Student: The target is a DUF2795 domain-containing protein from Cupriavidus.

Target sequence: MANDKRPQGNPRPDRWDPDALGQALRGLDYPATRGALISTARDNAADDAIVDALMGIPEQNYRNAAEVSEAVARQLGA

Starting nanobody, numbered sequentially: QVQLQESGGGLVQAGGSLRLSCAASGRISSNFIMGWFRQAPGKEREFVAAVYWSSGFAYYADSVKGRFTISRDNAKNTVFLQMNSLKPEDTAVYYCAGREDPFLSTREEYYDYWGKGTQVTVSS

This is the structural model for those sequences.
Amino acid sequence: MANDKRPQGNPRPDRWDPDALGQALRGLDYPATRGALISTARDNAADDAIVDALMGIPEQNYRNAAEVSEAVARQLGA
Amino acid sequence: QVQLQESGGGLVQAGGSLRLSCAASGRISSNFIMGWFRQAPGKEREFVAAVYWSSGFAYYADSVKGRFTISRDNAKNTVFLQMNSLKPEDTAVYYCAGREDPFLSTREEYYDYWGKGTQVTVSS
């Protein structure tokens, strides 16, 4: 009864509601680190898919919401 | 309030190239994402490409990746779609769209501003 569901079929990026990422990051002050993004998303009860996406973006100082959105889009659309 | 007007559509042979332009009137803020959608006869309108107005970062549908290039010129308030290696299945009305939100979307219902569309016809 392993909980490791095999993941990697042909990649097709899952699309989550774009407004959900914005809601997940509401109240965040920029600039922000990846850790702050993840912490804020968890505090705002973001869906696991959003938190997982944030865990995959580069470690850097994000200056605004557009930079975060761009980083997430790169992860999902590559 | 932003108004969008596409131009550059036309008839082109398969394998050919075409460049679409989308002129925006009004002020485009750094929070805009501009995009192109297309609708072939009898099909739902589908996402083609988007560009972040502030950074120029571009994102593409898989079906056009490597063939199409979206870009923008901030000084001219204009978005472009360079379409290379065109195929008959690229035949559609192409729409320019704008989203005043920093978060990317490939779903048409999240775009607030729309042009009237320009026809692209790719003959074999």

Tutor: Every structure here is computed, and each binding outcome is a prediction drawn from those structures rather than a measurement.

Student: Might the variant with P102N, L104F and T106R, all in CDR3, be expected to bind more poorly?

Tutor: Yes, far poorer binding is expected. In the starting design, our first reference, P102 rests on target A65 and A66, the backbones of P102 and L104 hydrogen-bond to target S69, and L104 touches target A73. T106 has no stable partner. The variant finds no reliable pose, and no single substitution can be blamed.

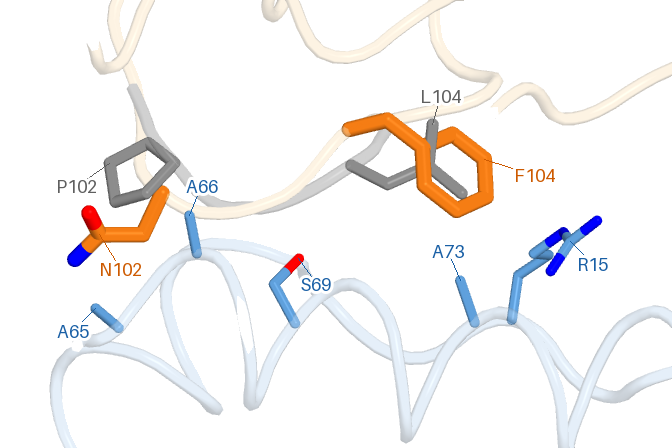
L104F and P102N near target A65, S69 and A73, with old side chains gray, new ones orange and target residues blue. Here and below, any dashes link polar atoms that lie close in one sampled model; the text counts only contacts that most of the models share.

Student: What's Y59D, in CDR2, likely to do to binding?

Tutor: Likely diminish it. Y59 lies against target G77. A short, charged aspartate presumably cannot replace that broad ring contact, and the pose becomes uncertain.

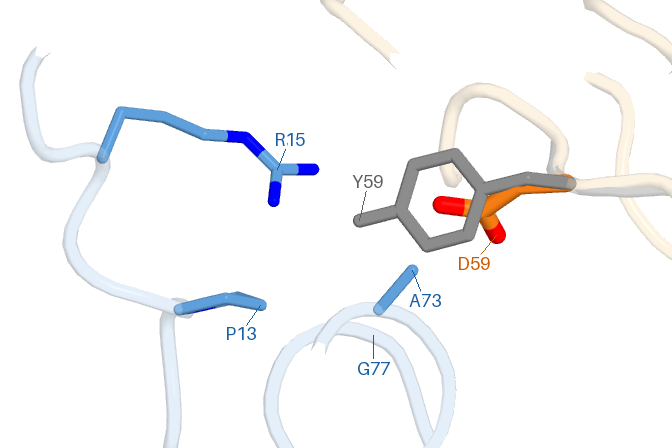
Y59D with target A73 and G77.

Student: What's the predicted binding outcome of Y52E, also in CDR2?

Tutor: A large reduction. Y52 hydrogen-bonds to target S69 and packs against both S69 and E70. Glutamate removes the ring and may put a negative charge beside target E70, which could explain why no dependable pose emerges.

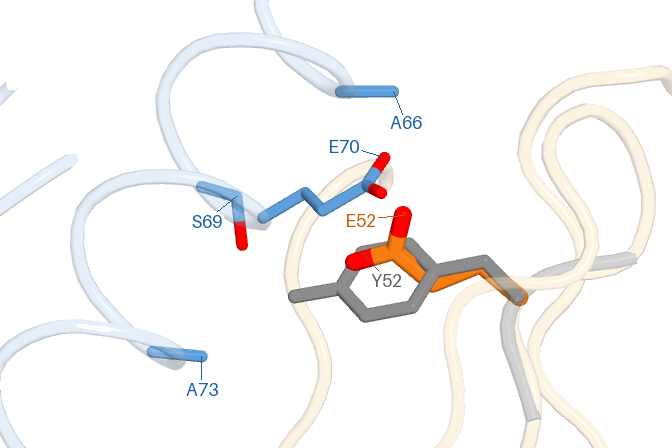
Y52E with target S69 and E70.

Student: Is combining Y59D, P102N and T106R predicted to improve on the reference?

Tutor: Yes, a large improvement, and this becomes the reference. The nanobody shifts. D59 hydrogen-bonds to target W16, replacing the tyrosine's contact with G77. N102 retains contact with target A65 but lacks proline's other contacts. R106 packs on target P18 and hydrogen-bonds through its backbone to target D19.

Elsewhere, binder Y52 gains target A66 and loses E70, binder F57 trades target R74 for W16 and S69, and binder S55 loses its bond to target E70. All three substitutions appeared in poorer variants, so they may depend on one another to support this pose.

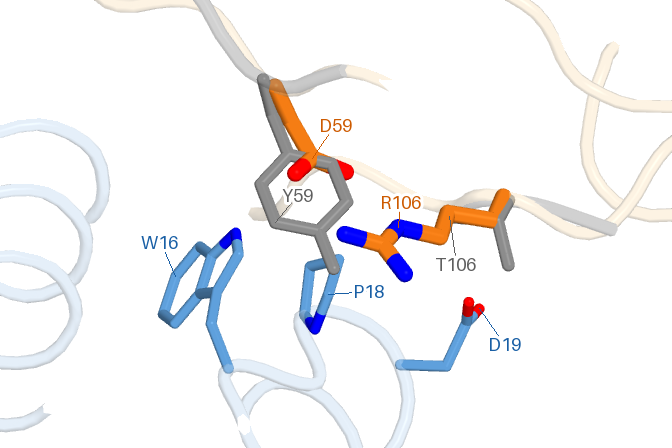
Y59D and T106R with target W16, P18 and D19.

Student: Can I order Y110K, in CDR3, without worrying about losing binding?

Tutor: On the prediction, yes: binding should improve, and K110 is carried forward. Y110 only grazes target D19 and Q23 in the shifted pose, and lysine has no consistent partner. Its positive charge might suit the acidic D19 nearby, but the contacts don't explain the gain.

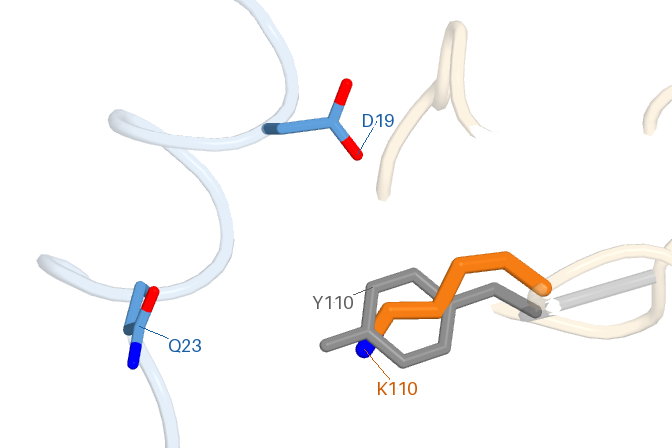
Y110K with target D19 and Q23.

Student: How would D59E with F103L change modelled engagement with the target?

Tutor: It weakens engagement greatly, leaving no trustworthy pose. D59 bonds to target W16, while F103, in CDR3, nestles against target L21, G22, L25 and A65. Glutamate may be too long for that bond, or leucine too small for that largely nonpolar patch.

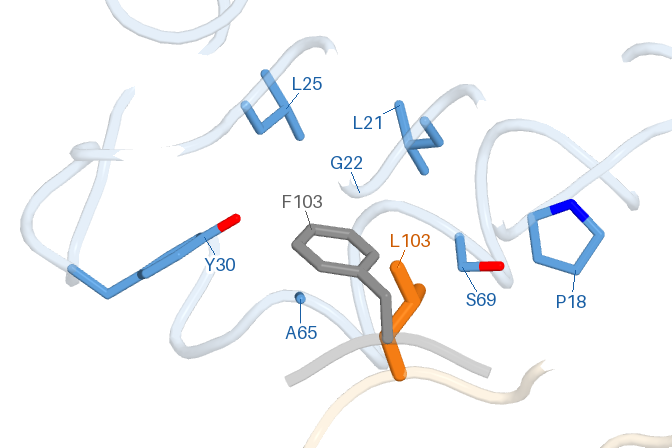
F103L with target L21, G22, L25 and A65.

Student: Might F103Y with L104F be expected to bind more poorly?

Tutor: No; it should bind better, and both substitutions join the reference. Y103 keeps target G22, L25 and A65, gives up L21, and both packs on and hydrogen-bonds to target Y30. Tyrosine offers a ring for the nonpolar patch plus a hydroxyl for a polar partner. F104 touches target P18, as leucine does. Binder D101 also gains a salt bridge to target R26, although binder R99 now sits near that same positive charge.

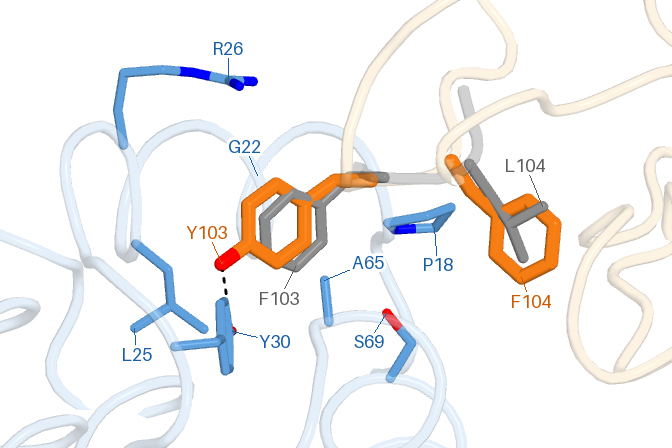
F103Y and L104F with target P18, G22, L25 and Y30.

Student: What's R106N likely to do to binding?

Tutor: Likely diminish it. Asparagine only brushes target P18, and the backbone bond to D19 disappears. The nanobody shifts, adding contacts with target N64, A66 and E70 but losing F57's packing on target S69 and the hydrogen bonds from Y52 to S69 and from D59 to target W16. Arginine's long side chain seems to hold the whole pose in place.

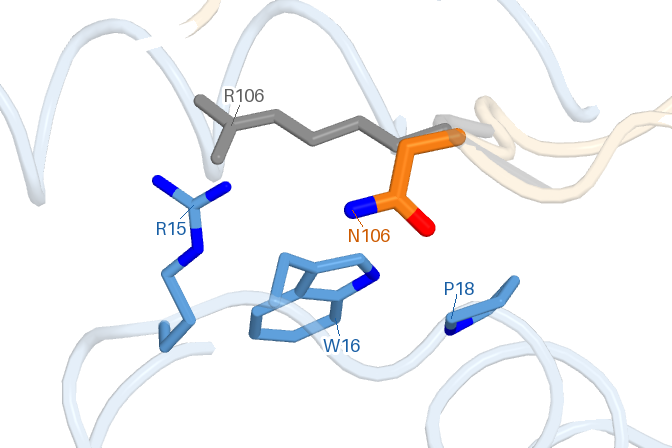
R106N with target W16 and P18.

Student: What's the predicted binding outcome of Y52F, D101E and R106S together?

Tutor: A large reduction, with no well-defined pose. Phenylalanine lacks the hydroxyl Y52 can offer target S69, glutamate lengthens D101's salt-bridging side chain opposite target R26, and serine has little of R106's reach over target P18. Any of these could contribute.

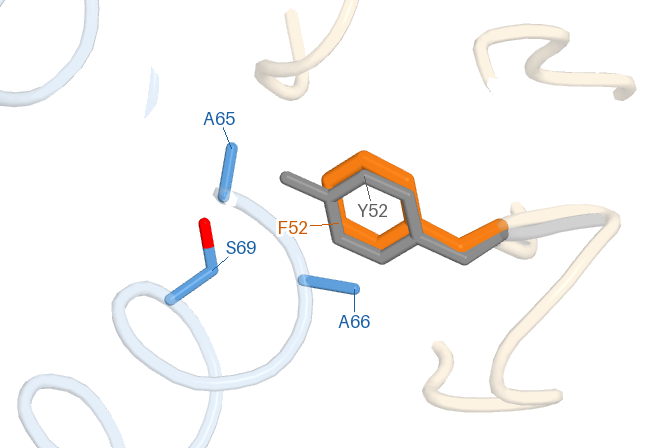
Y52F with target A65, A66 and S69.

Student: Is N102K with R106V predicted to be an improvement on the reference?

Tutor: No, a large step backward, and the model cannot place the binder reliably. N102 sits against target A65, where a long, charged lysine may fit badly. Short, branched valine may not reproduce R106's hold on target P18 and D19.

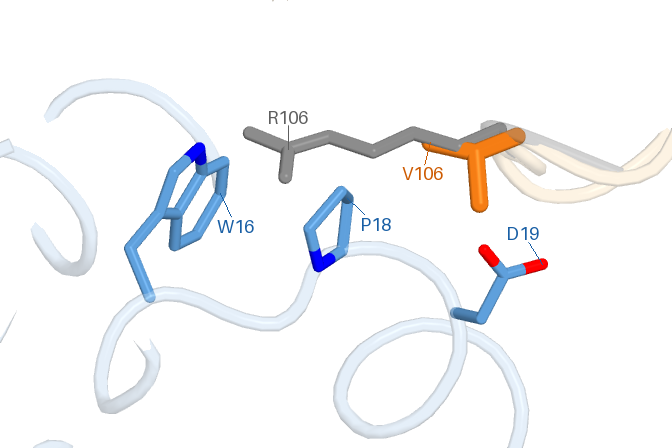
R106V with target W16, P18 and D19.

Student: Can I order F57Y, D59Y and R107T together without worrying about losing binding?

Tutor: No, predicted binding drops sharply and the pose is unresolved. F57, in CDR2, covers target S69, E70 and A73, D59 bonds to target W16, and R107, in CDR3, lies against target D19. The variant adds a hydroxyl to the first, removes the second's carboxylate and strips the third's positive charge beside an acid. Their effects can't be separated.

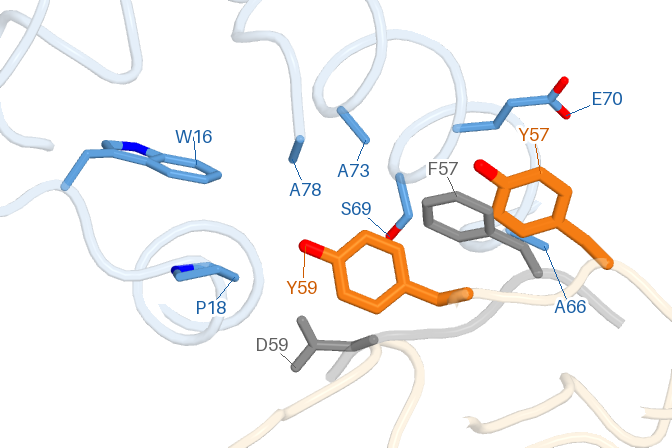
F57Y and D59Y with target W16, S69, E70 and A73.

Student: How would F57L with R107G change modelled engagement?

Tutor: It weakens engagement greatly, with no convincing pose. Leucine offers less flat surface than F57 to the target helix around S69 and A73. Glycine removes the side chain touching target D19 and may loosen CDR3. Either could matter.

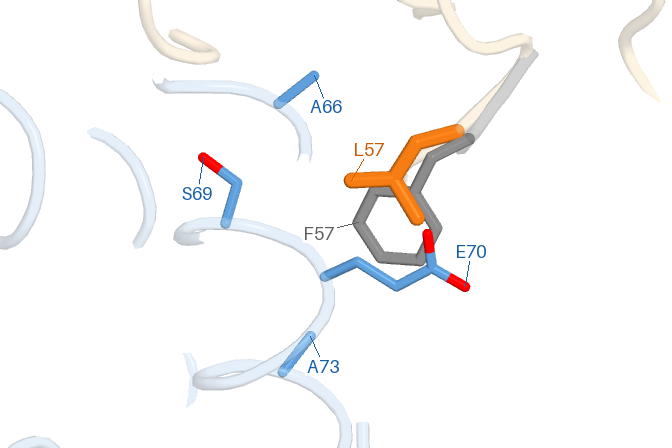
F57L with target S69, E70 and A73.

Student: Might F57Y, Y103L and F104Y together be expected to bind more poorly?

Tutor: Yes, far poorer binding is expected, with no settled pose. Leucine cannot make Y103's hydrogen bond to target Y30. The two tyrosines add hydroxyls to rings that pack on the target's S69 helix and P18, which may be costly if they find no partner.

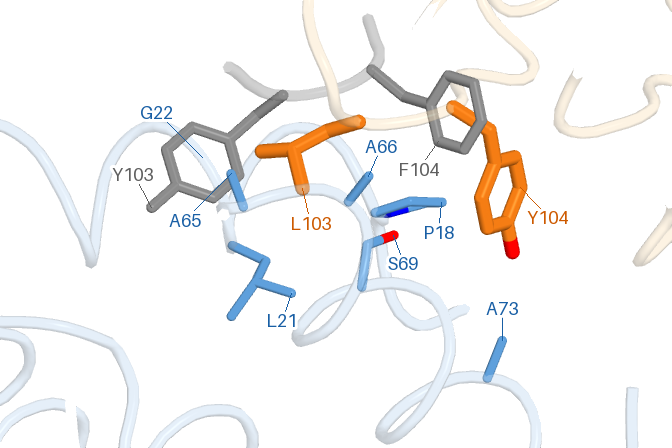
Y103L and F104Y with target P18, G22 and A65.

Student: What's F104L alone likely to do to binding?

Tutor: Likely nothing, so the reference keeps F104. Both side chains pack on target P18. Binder Y103 gains target L21 and binder R106 bonds to the target's W16 backbone, while D101's salt bridge and R99's like-charge approach to target R26 both vanish. This suggests that F103Y supplies the earlier gain of F103Y with L104F.

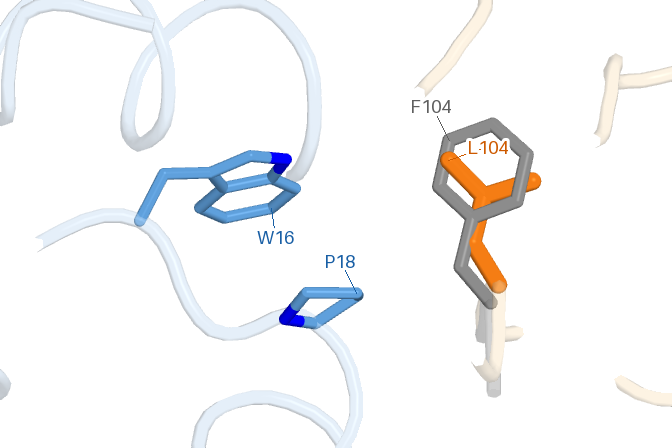
F104L with target W16 and P18.

Student: What's the predicted binding outcome of D59E with Y103W?

Tutor: A large reduction. E59 loses the bond to target W16 and merely skims target A73. W103 still touches target G22 and A65 but loses L25 and Y30. The pose shifts, restoring S55's bond to target E70 while breaking F57's contact with target S69 and D101's salt bridge. Both larger side chains appear to miss their predecessors' partners.

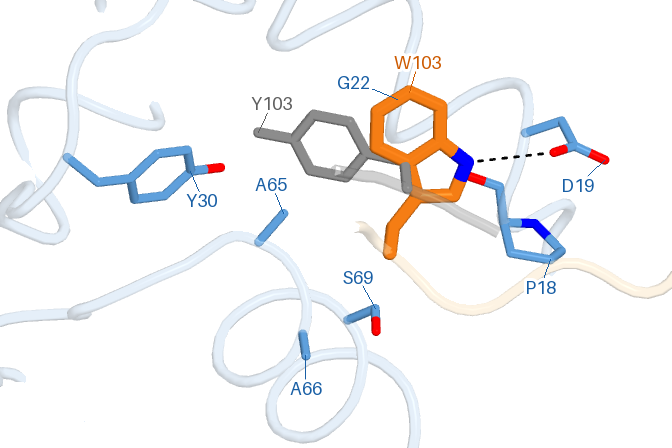
Y103W with target G22, Y30 and A65.

Student: Is the variant with S55F, N102Q and S105T predicted to improve on the reference?

Tutor: No, a large step backward, with no credible pose. S55, in CDR2, hardly reaches target A66, N102 packs on target A65, and S105, in CDR3, hydrogen-bonds to target D19. Every substitution adds bulk, so crowding is plausible, though its location is unclear.

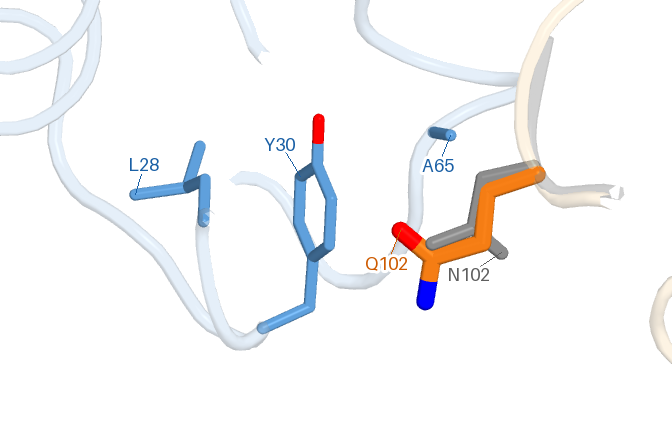
N102Q with target L28, Y30 and A65.

Student: Which design is best overall, and what does this target want?

Tutor: The best carries Y59D, P102N, F103Y, L104F, T106R and Y110K. It has a confidently modelled interface and is predicted to bind far better than the start.

Final sequence: QVQLQESGGGLVQAGGSLRLSCAASGRISSNFIMGWFRQAPGKEREFVAAVYWSSGFADYADSVKGRFTISRDNAKNTVFLQMNSLKPEDTAVYYCAGREDNYFSRREEKYDYWGKGTQVTVSS

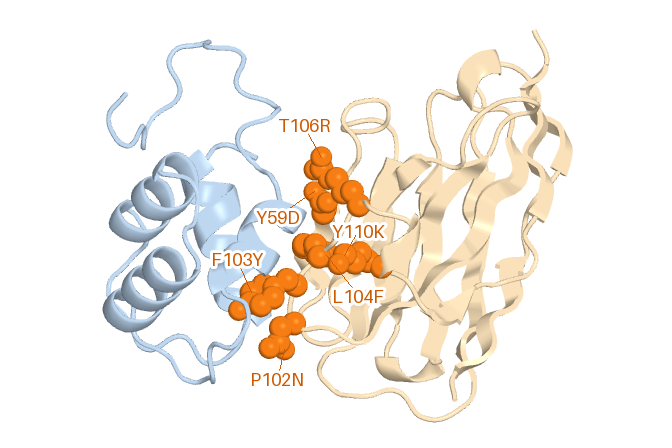
The final complex, with the target pale blue, the binder pale orange and side chains that differ from the start as orange spheres.

Tutor: In CDR3, the predictions favor tyrosine at 103, covering target G22, L25 and A65 and bonding to Y30, and a long arginine at 106 against target P18 and D19. Phenylalanine or leucine serves at 104, and lysine beats tyrosine at 110 for unclear reasons. Compact N102 on target A65, with S105 and R107 on target D19, completes the favored loop, though these are never varied alone. D101's salt bridge to target R26 appears dispensable.

In CDR2, they favor the rings of Y52 and F57 against the target helix around S69, plus a short aspartate at 59 bonding to target W16, provided N102 and R106 accompany it.

They argue against glutamate at 52 and against shortening R106. With less certainty, because the evidence comes from combined substitutions, they also disfavor replacing F57 or R107, lengthening residues 59 or 102, and putting leucine or tryptophan at 103.